# Shaping a nanobody against a HicB family protein

How can a binder grip a hydrophobic patch flanked by acidic side chains and an exposed strand edge? This site on a HicB family protein poses that problem: covering the patch displaces water from nearby polar groups, which then need new partners.

Target sequence: MNTMTHKGYTARIEFDERDNIFVGRVLGLRVMISFHGETVAELHEAFAGAIEDFLSDCKEQGVKPEKPASGKLMLRVPPEVHGAALVAAQASGKSLNQWATEVIQRASRAY

Starting nanobody: EVQLVESGGGVVQPGGSLRLSCAASGFTFESYSMYWYRQAAGIERELIASITRSGISLYVDSVKGRFTISRDNSENTMYLQMNSLRAEDTGLYYCAAGSGDSLFAPPGSVDYWGQGTLVTVSS

Co-folded model of the target and the binder:
Amino acid sequence: MNTMTHKGYTARIEFDERDNIFVGRVLGLRVMISFHGETVAELHEAFAGAIEDFLSDCKEQGVKPEKPASGKLMLRVPPEVHGAALVAAQASGKSLNQWATEVIQRASRAY
Amino acid sequence: EVQLVESGGGVVQPGGSLRLSCAASGFTFESYSMYWYRQAAGIERELIASITRSGISLYVDSVKGRFTISRDNSENTMYLQMNSLRAEDTGLYYCAAGSGDSLFAPPGSVDYWGQGTLVTVSS
């Protein structure tokens, strides 16, 4: 997996054969932020710049920046929904985390 | 005098593509971040994509994956490649320029506006 991290943000890196460059895309935000570079050094610099621009923008607007996804998710659901999820996971031979991960993945891909 | 002149708008069927251009003059193009805004009927202008002086780009959720912003500093021109167009993309598309590194173009950061080019996605 080709990723970079900066200040807790993660970007996925892909090679763009049409322009013969590397393109980065910041993960875990509602907006899409992309950057590019021809070398690893340029790519790191562009990534850092993108995150600084994003953070500076949030400060200027007076909004709290979206934090990078940690992989930890806390939900408040109705008790009956929680119980149904436990039963579904058990019936599938999976932990609640495994079951919920698959459900979330399917729902996110349909987006 | 500063000018931002949009072109490339037109009528296109859903699923089609258009490429918008914004030709700039009267200022140091490479020192400015550039923006595309969209205004649908009865709605305020909304930012849809931005590209900073250093080439970092941002797309709002409604257009990400379908639109691509780019700039050519040697031609003083910004572009918007619009693919997989939908009816809700219909509107007046404005080019804008601001002298900061703002990705979101907050109020007061836009120095110059174009006149707009009309995009109609007809069902």

Every structure and outcome here is a computed view of the interface, not a laboratory measurement. Numbering runs sequentially along each chain rather than by an antibody scheme.

Initially, the binder's CDR2 loop pairs backbones with target Met32 and Ser34, while CDR3 meets the helix carrying target Asp53, Phe54 and Asp57. Each trial makes replacements in the incumbent, the best binder so far, and is judged against it.

## Phe104→Leu + Ser109→Asn

In CDR3, Phe104 rests against target Val31, Phe54, Asp57 and Gln61, while Ser109 has no lasting partner. What do leucine and asparagine bring?

Predicted binding is greatly improved, and this becomes the incumbent. Leu104 still contacts target Phe54 and Asp57, and its backbone hydrogen-bonds to Gln61 as well as Asp57. Asn109 grazes target Glu60, and binder Pro106 gains contact with target Gln61. The smaller leucine may let the loop settle, though neither replacement is tested alone.

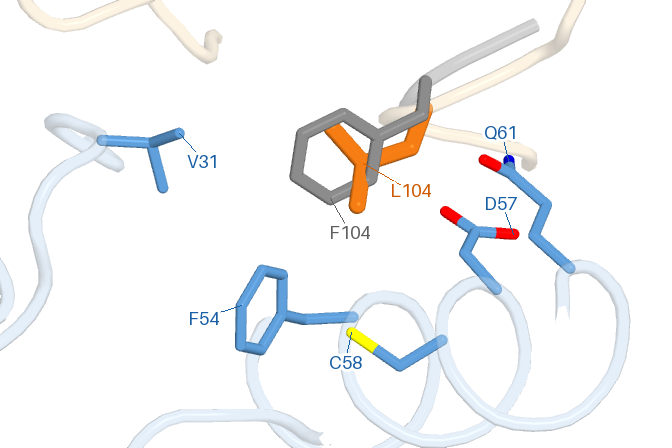
Phe104→Leu, old side chain gray and new orange, with target Val31, Phe54, Asp57 and Gln61 in blue. In every panel, a dashed line is a polar contact in that particular model; the text counts only contacts that most of the models share.

## Tyr59→Lys + Leu103→Phe

Tyr59 in CDR2 lies against target Met32, and Leu103 in CDR3 against target Asp53 and Phe54. How do lysine and phenylalanine compare?

The variant is expected to be a much weaker binder. It cannot be placed reliably on the target, so no contacts explain the loss.

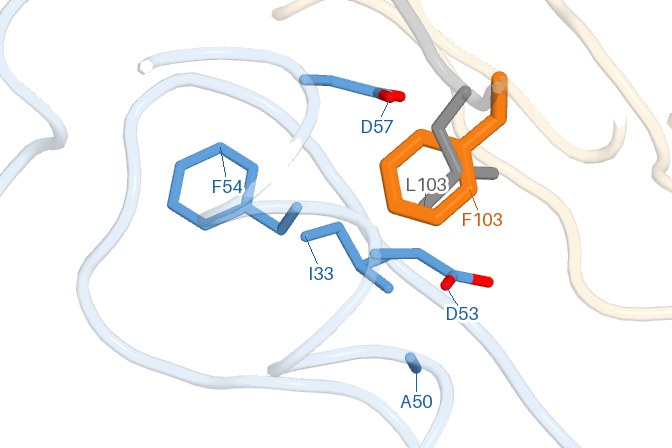
Leu103→Phe among target Ile33, Ala50, Asp53, Phe54 and Asp57.

## Asp101→Glu + Leu104→Thr

Asp101 in CDR3 grazes target Asp53, and Leu104 covers target Phe54 and Asp57. What happens with glutamate and threonine?

The modelled interface deteriorates sharply, leaving the binder's position uncertain. Polar, beta-branched threonine may cover the target's aromatic ring poorly.

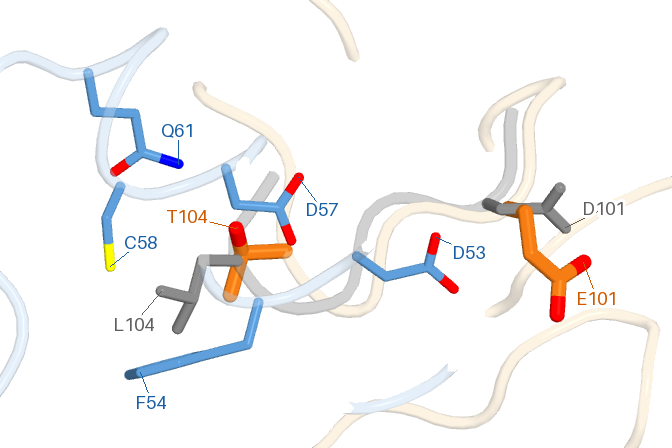
Leu104→Thr + Asp101→Glu, overlaid on the incumbent's pose near target Asp53, Phe54 and Asp57.

## Ile56→Tyr + Leu103→Asn

What if CDR2's Ile56, against target Ala50, becomes tyrosine while Leu103, against target Asp53 and Phe54, becomes asparagine?

The pair is predicted to weaken binding greatly, and no dependable complex emerges. Asparagine plausibly sacrifices hydrophobic contact, while tyrosine could crowd the helix.

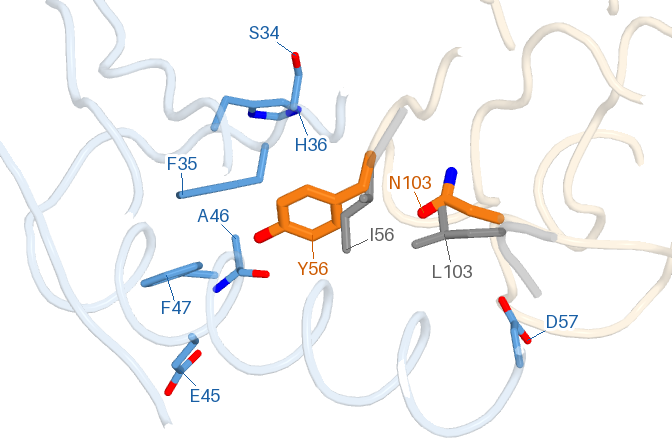
Ile56→Tyr + Leu103→Asn, overlaid on the incumbent's pose near target Phe35, Ala46 and Asp57.

## Ser54→Trp + Tyr59→Thr

Ser54 in CDR2 brushes target His36, while Tyr59 meets target Met32 through packing and backbone pairing. What follows from tryptophan and threonine?

Predicted binding is essentially unchanged, and the incumbent stays. Trp54 also only brushes target His36, and Thr59 loses the packing but keeps the backbone bond, suggesting that the tyrosine ring is dispensable.

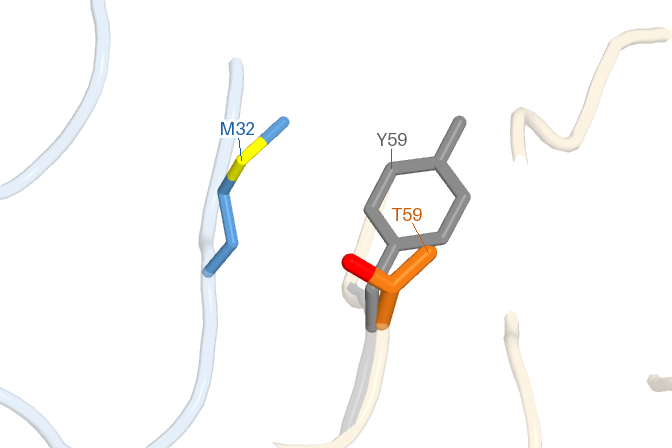
Tyr59→Thr beside target Met32.

## Ile56→Val + Ser57→Thr + Gly100→Arg

Ile56 touches target Ala50, Ser57 pairs backbones with target Ser34, and CDR3's Gly100 lacks a regular partner. How do valine, threonine and arginine fare?

Together they are predicted to strengthen binding, and all are carried forward. Val56 and Thr57 preserve those contacts, Arg100 forms a salt bridge with target Glu60, and binder Leu103 reaches target Ile33. The charge pairing is a likely contributor, though it is not isolated.

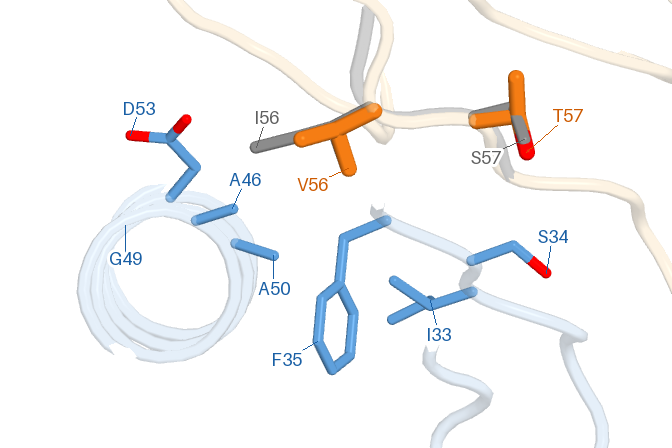
Ile56→Val + Ser57→Thr near target Ile33, Ser34 and Ala50.

## Tyr59→Asn + Leu104→Pro + Asn109→Arg

Tyr59 holds target Met32, Leu104 bonds through its backbone to target Asp57, and Asn109 skims target Asp57 and Glu60. What about asparagine, proline and arginine?

Predicted binding is greatly reduced, with no trustworthy arrangement to inspect. Proline has no backbone NH, so it probably forfeits the bond to target Asp57.

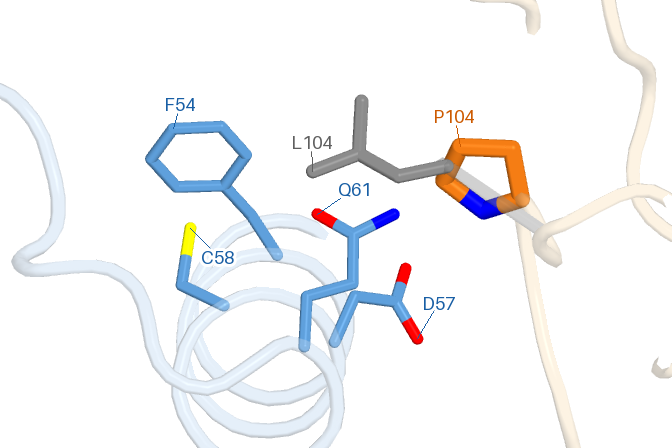
Leu104→Pro, overlaid on the incumbent's pose near target Phe54, Asp57 and Gln61.

## Thr57→Val + Pro107→Arg

Thr57 pairs with target Ser34, and CDR3's Pro107 lightly contacts target Gln61. What do valine and arginine do?

They are predicted to diminish binding. Val57 keeps the backbone bond and leans on target Ser34, while Arg107 finds no stable partner. Losing threonine's hydroxyl or proline's rigidity might matter, but the contacts give no clear answer.

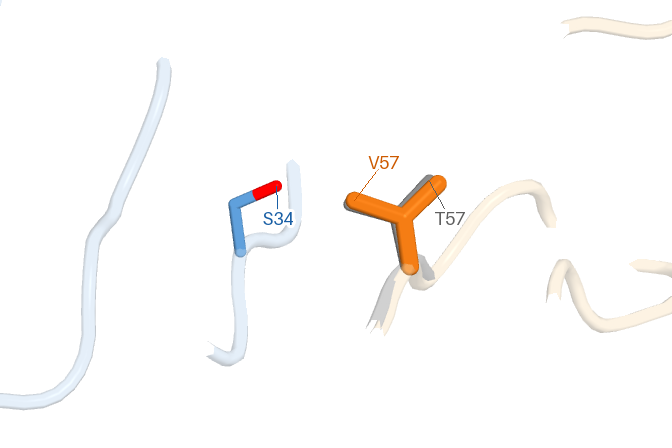
Thr57→Val beside target Ser34.

## Gly55→Tyr + Leu103→Arg + Pro106→Tyr

Gly55 in CDR2 skims target Ser34 and His36. In CDR3, Leu103 contacts target Ile33 and Ala50, and Pro106 target Asp57, Glu60 and Gln61. What comes of tyrosine, arginine and tyrosine here?

This is expected to be a far weaker binder, and its placement is unresolved. Putting a charge into a hydrophobic patch may be costly, as may the added bulk.

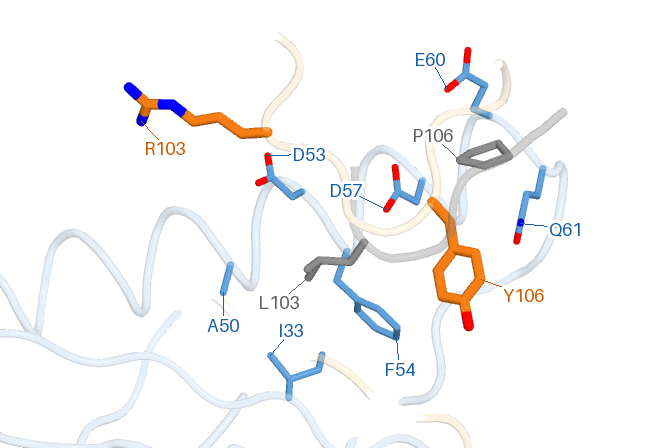
Leu103→Arg + Pro106→Tyr, overlaid on the incumbent's pose near target Ile33, Ala50, Glu60 and Gln61.

## Asp101→Asn + Asn109→Glu

Asp101 sits near the like-charged target Asp53, and Asn109 skims target Asp57 and Glu60. What if the first becomes asparagine and the second glutamate?

The modelled interface deteriorates greatly. Asn101 hydrogen-bonds to target Asp53, but Glu109 brings a negative charge beside target Glu60. That repulsion may outweigh the new bond.

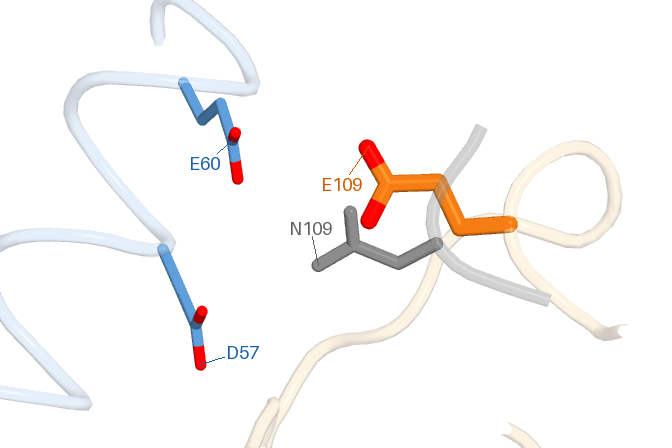
Asn109→Glu near target Asp57 and Glu60.

## Thr57→Asn + Leu58→Thr + Pro106→Ala

Thr57 pairs with target Ser34, neighboring Leu58 covers target Val31 and Ile33, and Pro106 lies along the target helix. How do asparagine, threonine and alanine perform?

Predicted binding is sharply reduced. Asn57 maintains the pairing, but Thr58 only skims the strand and Ala106 hardly reaches target Gln61. Lost packing in both loops is the likely cause.

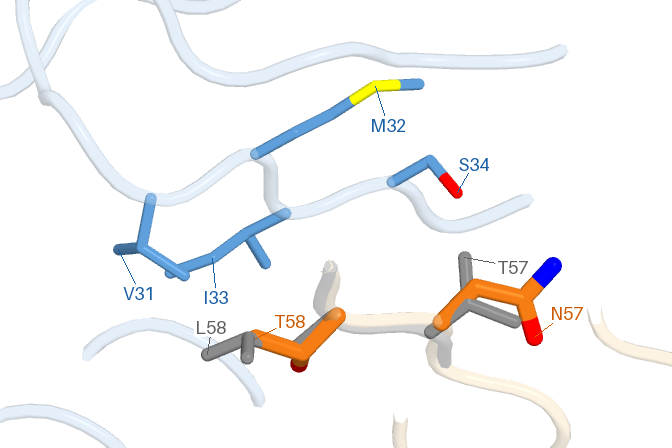
Thr57→Asn + Leu58→Thr along target Val31, Met32, Ile33 and Ser34.

## Thr57→Asp + Leu103→Phe

What happens when Thr57, paired with target Ser34, becomes aspartate and Leu103, against target Ile33 and Ala50, becomes phenylalanine?

The replacements are predicted to weaken binding severely, and the model settles on no convincing complex. Extra negative charge, the larger ring or both could be responsible.

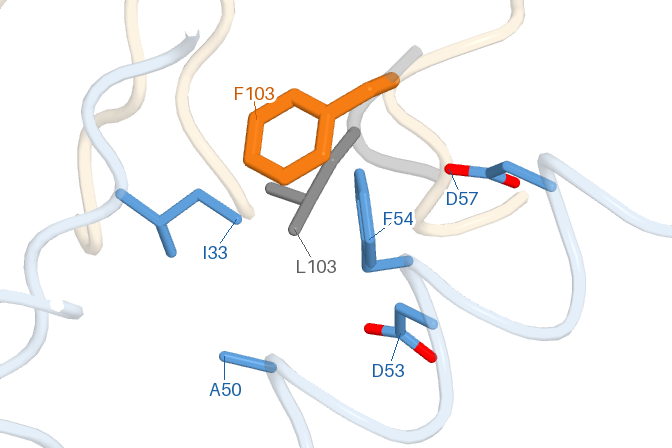
Leu103→Phe, overlaid on the incumbent's pose near target Ile33, Ala50 and Phe54.

## Asp101→Ser + Leu103→Phe

Asp101 remains close to target Asp53, and Leu103 to target Ile33 and Ala50. How does serine work alongside phenylalanine?

Predicted binding is greatly reduced. Ser101 merely brushes target Asp57 and Glu60. Phe103 contacts target Ala50, Asp53 and Phe54 but not Ile33, while binder Val56 loses target Ala50 and binder Pro106 loses target Asp57. The ring seems to displace its neighbors.

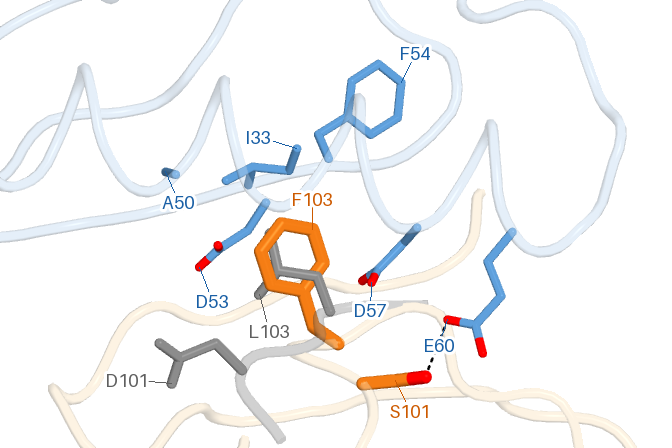
Leu103→Phe + Asp101→Ser among target Ile33, Ala50, Asp53, Phe54 and Asp57.

## Tyr59→Thr + Asp101→Ser

Tyr59 lies against target Met32, and Asp101 near target Asp53. What results from threonine with serine?

The combination is predicted to boost binding and becomes the incumbent. Thr59 retains the backbone pairing, and Ser101 hydrogen-bonds to target Asp53. Since the earlier pair containing Thr59 makes little difference, trading repulsion for a hydrogen bond is the likelier explanation.

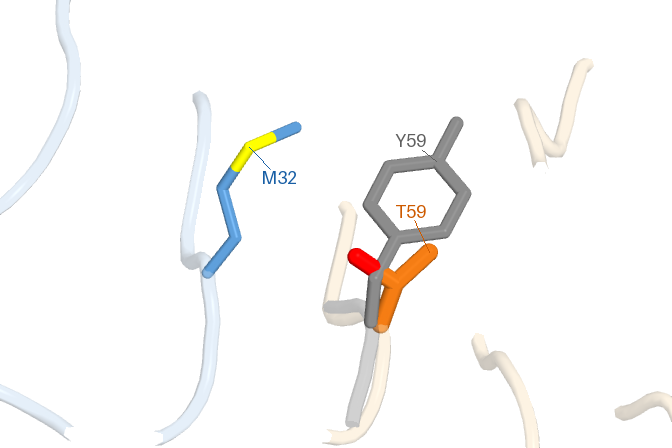
Tyr59→Thr next to target Met32.

## Thr57→Pro + Leu58→Tyr + Ser101→Asn

Thr57 pairs with target Ser34, Leu58 covers target Val31 and Ile33, and Ser101 bonds to target Asp53. What about proline, tyrosine and asparagine?

The modelled interface deteriorates drastically, with no credible binding geometry. Proline may interrupt the strand pairing, although the other replacements could contribute.

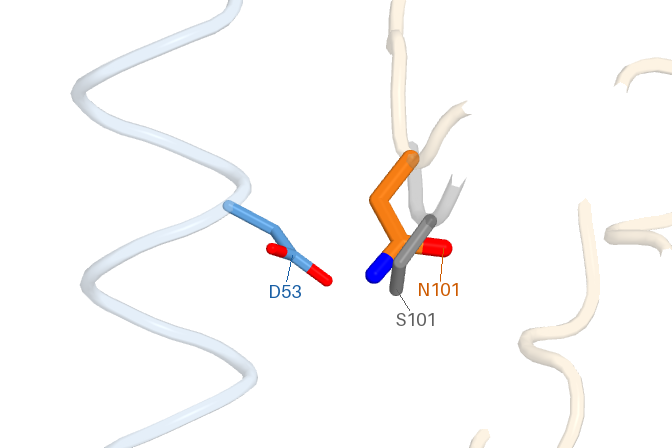
Ser101→Asn, overlaid on the incumbent's pose beside target Asp53.

## Leu104→Val + Asn109→His

Leu104 rests on target Phe54 and Asp57, while Asn109 skims target Asp57 and Glu60. How do valine and histidine compare?

The variant is expected to be a much weaker binder. Val104 keeps its backbone bonds but loses the packing, His109 grazes target Glu60, and binder Leu103 loses target Ile33. Valine is probably too short to stand in for leucine.

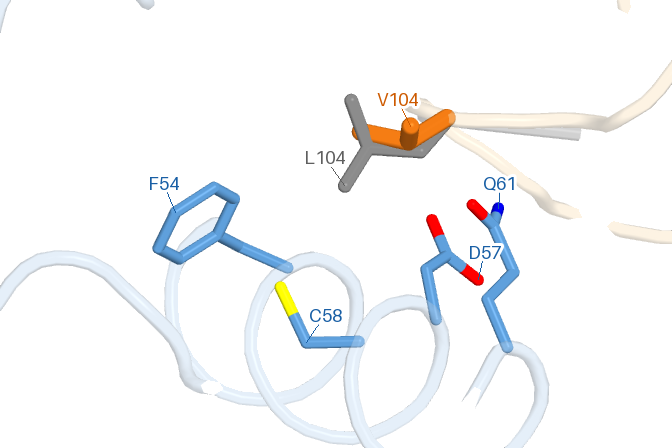
Leu104→Val near target Phe54, Asp57, Cys58 and Gln61.

## What does this target want from a binder?

The best design carries Ile56→Val + Ser57→Thr + Tyr59→Thr + Gly100→Arg + Asp101→Ser + Phe104→Leu + Ser109→Asn. Its interface is confidently modelled, and it is expected to be a far stronger binder than the starting nanobody.

Final sequence: EVQLVESGGGVVQPGGSLRLSCAASGFTFESYSMYWYRQAAGIERELIASITRSGVTLTVDSVKGRFTISRDNSENTMYLQMNSLRAEDTGLYYCAAGSRSSLLAPPGNVDYWGQGTLVTVSS

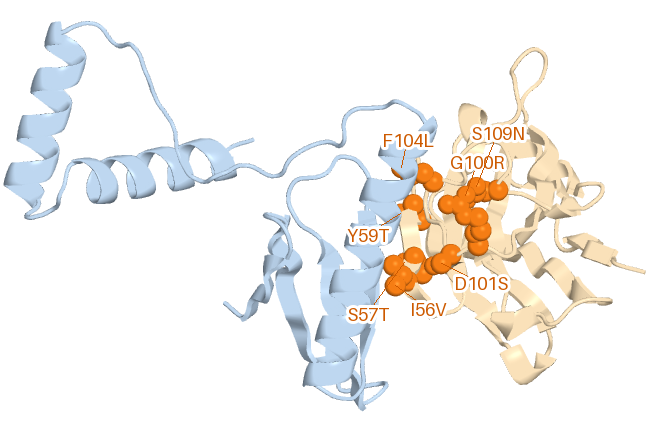
The final complex, target pale blue and binder pale orange, with side chains that differ from the start as orange spheres.

Along the strand, the predictions favor backbone pairing from binder positions 57 and 59 to target Ser34 and Met32, with threonine serving at both. Aliphatic Leu58 covers target Val31 and Ile33, and Val56 meets target Ala50. The binder's framework adds a salt bridge from Asp61 to target Arg30, and hydrogen bonds from Lys64 to the nearby target backbone.

Along the helix, they favor leucines at binder positions 103 and 104, with side chains on target Phe54 and backbones bonded to target Asp57, and Pro106 packed alongside. The acidic rim suits positive or small polar partners: binder Arg100, Ser101 and Ser102 meet target Glu60, Asp53 and Asp57, respectively.

The predictions disfavor acids near that rim, proline where a backbone NH is needed, aromatic or polar residues at binder position 103, and shorter side chains at 58 or 104. Because every trial combines replacements, these preferences for individual positions remain inferences.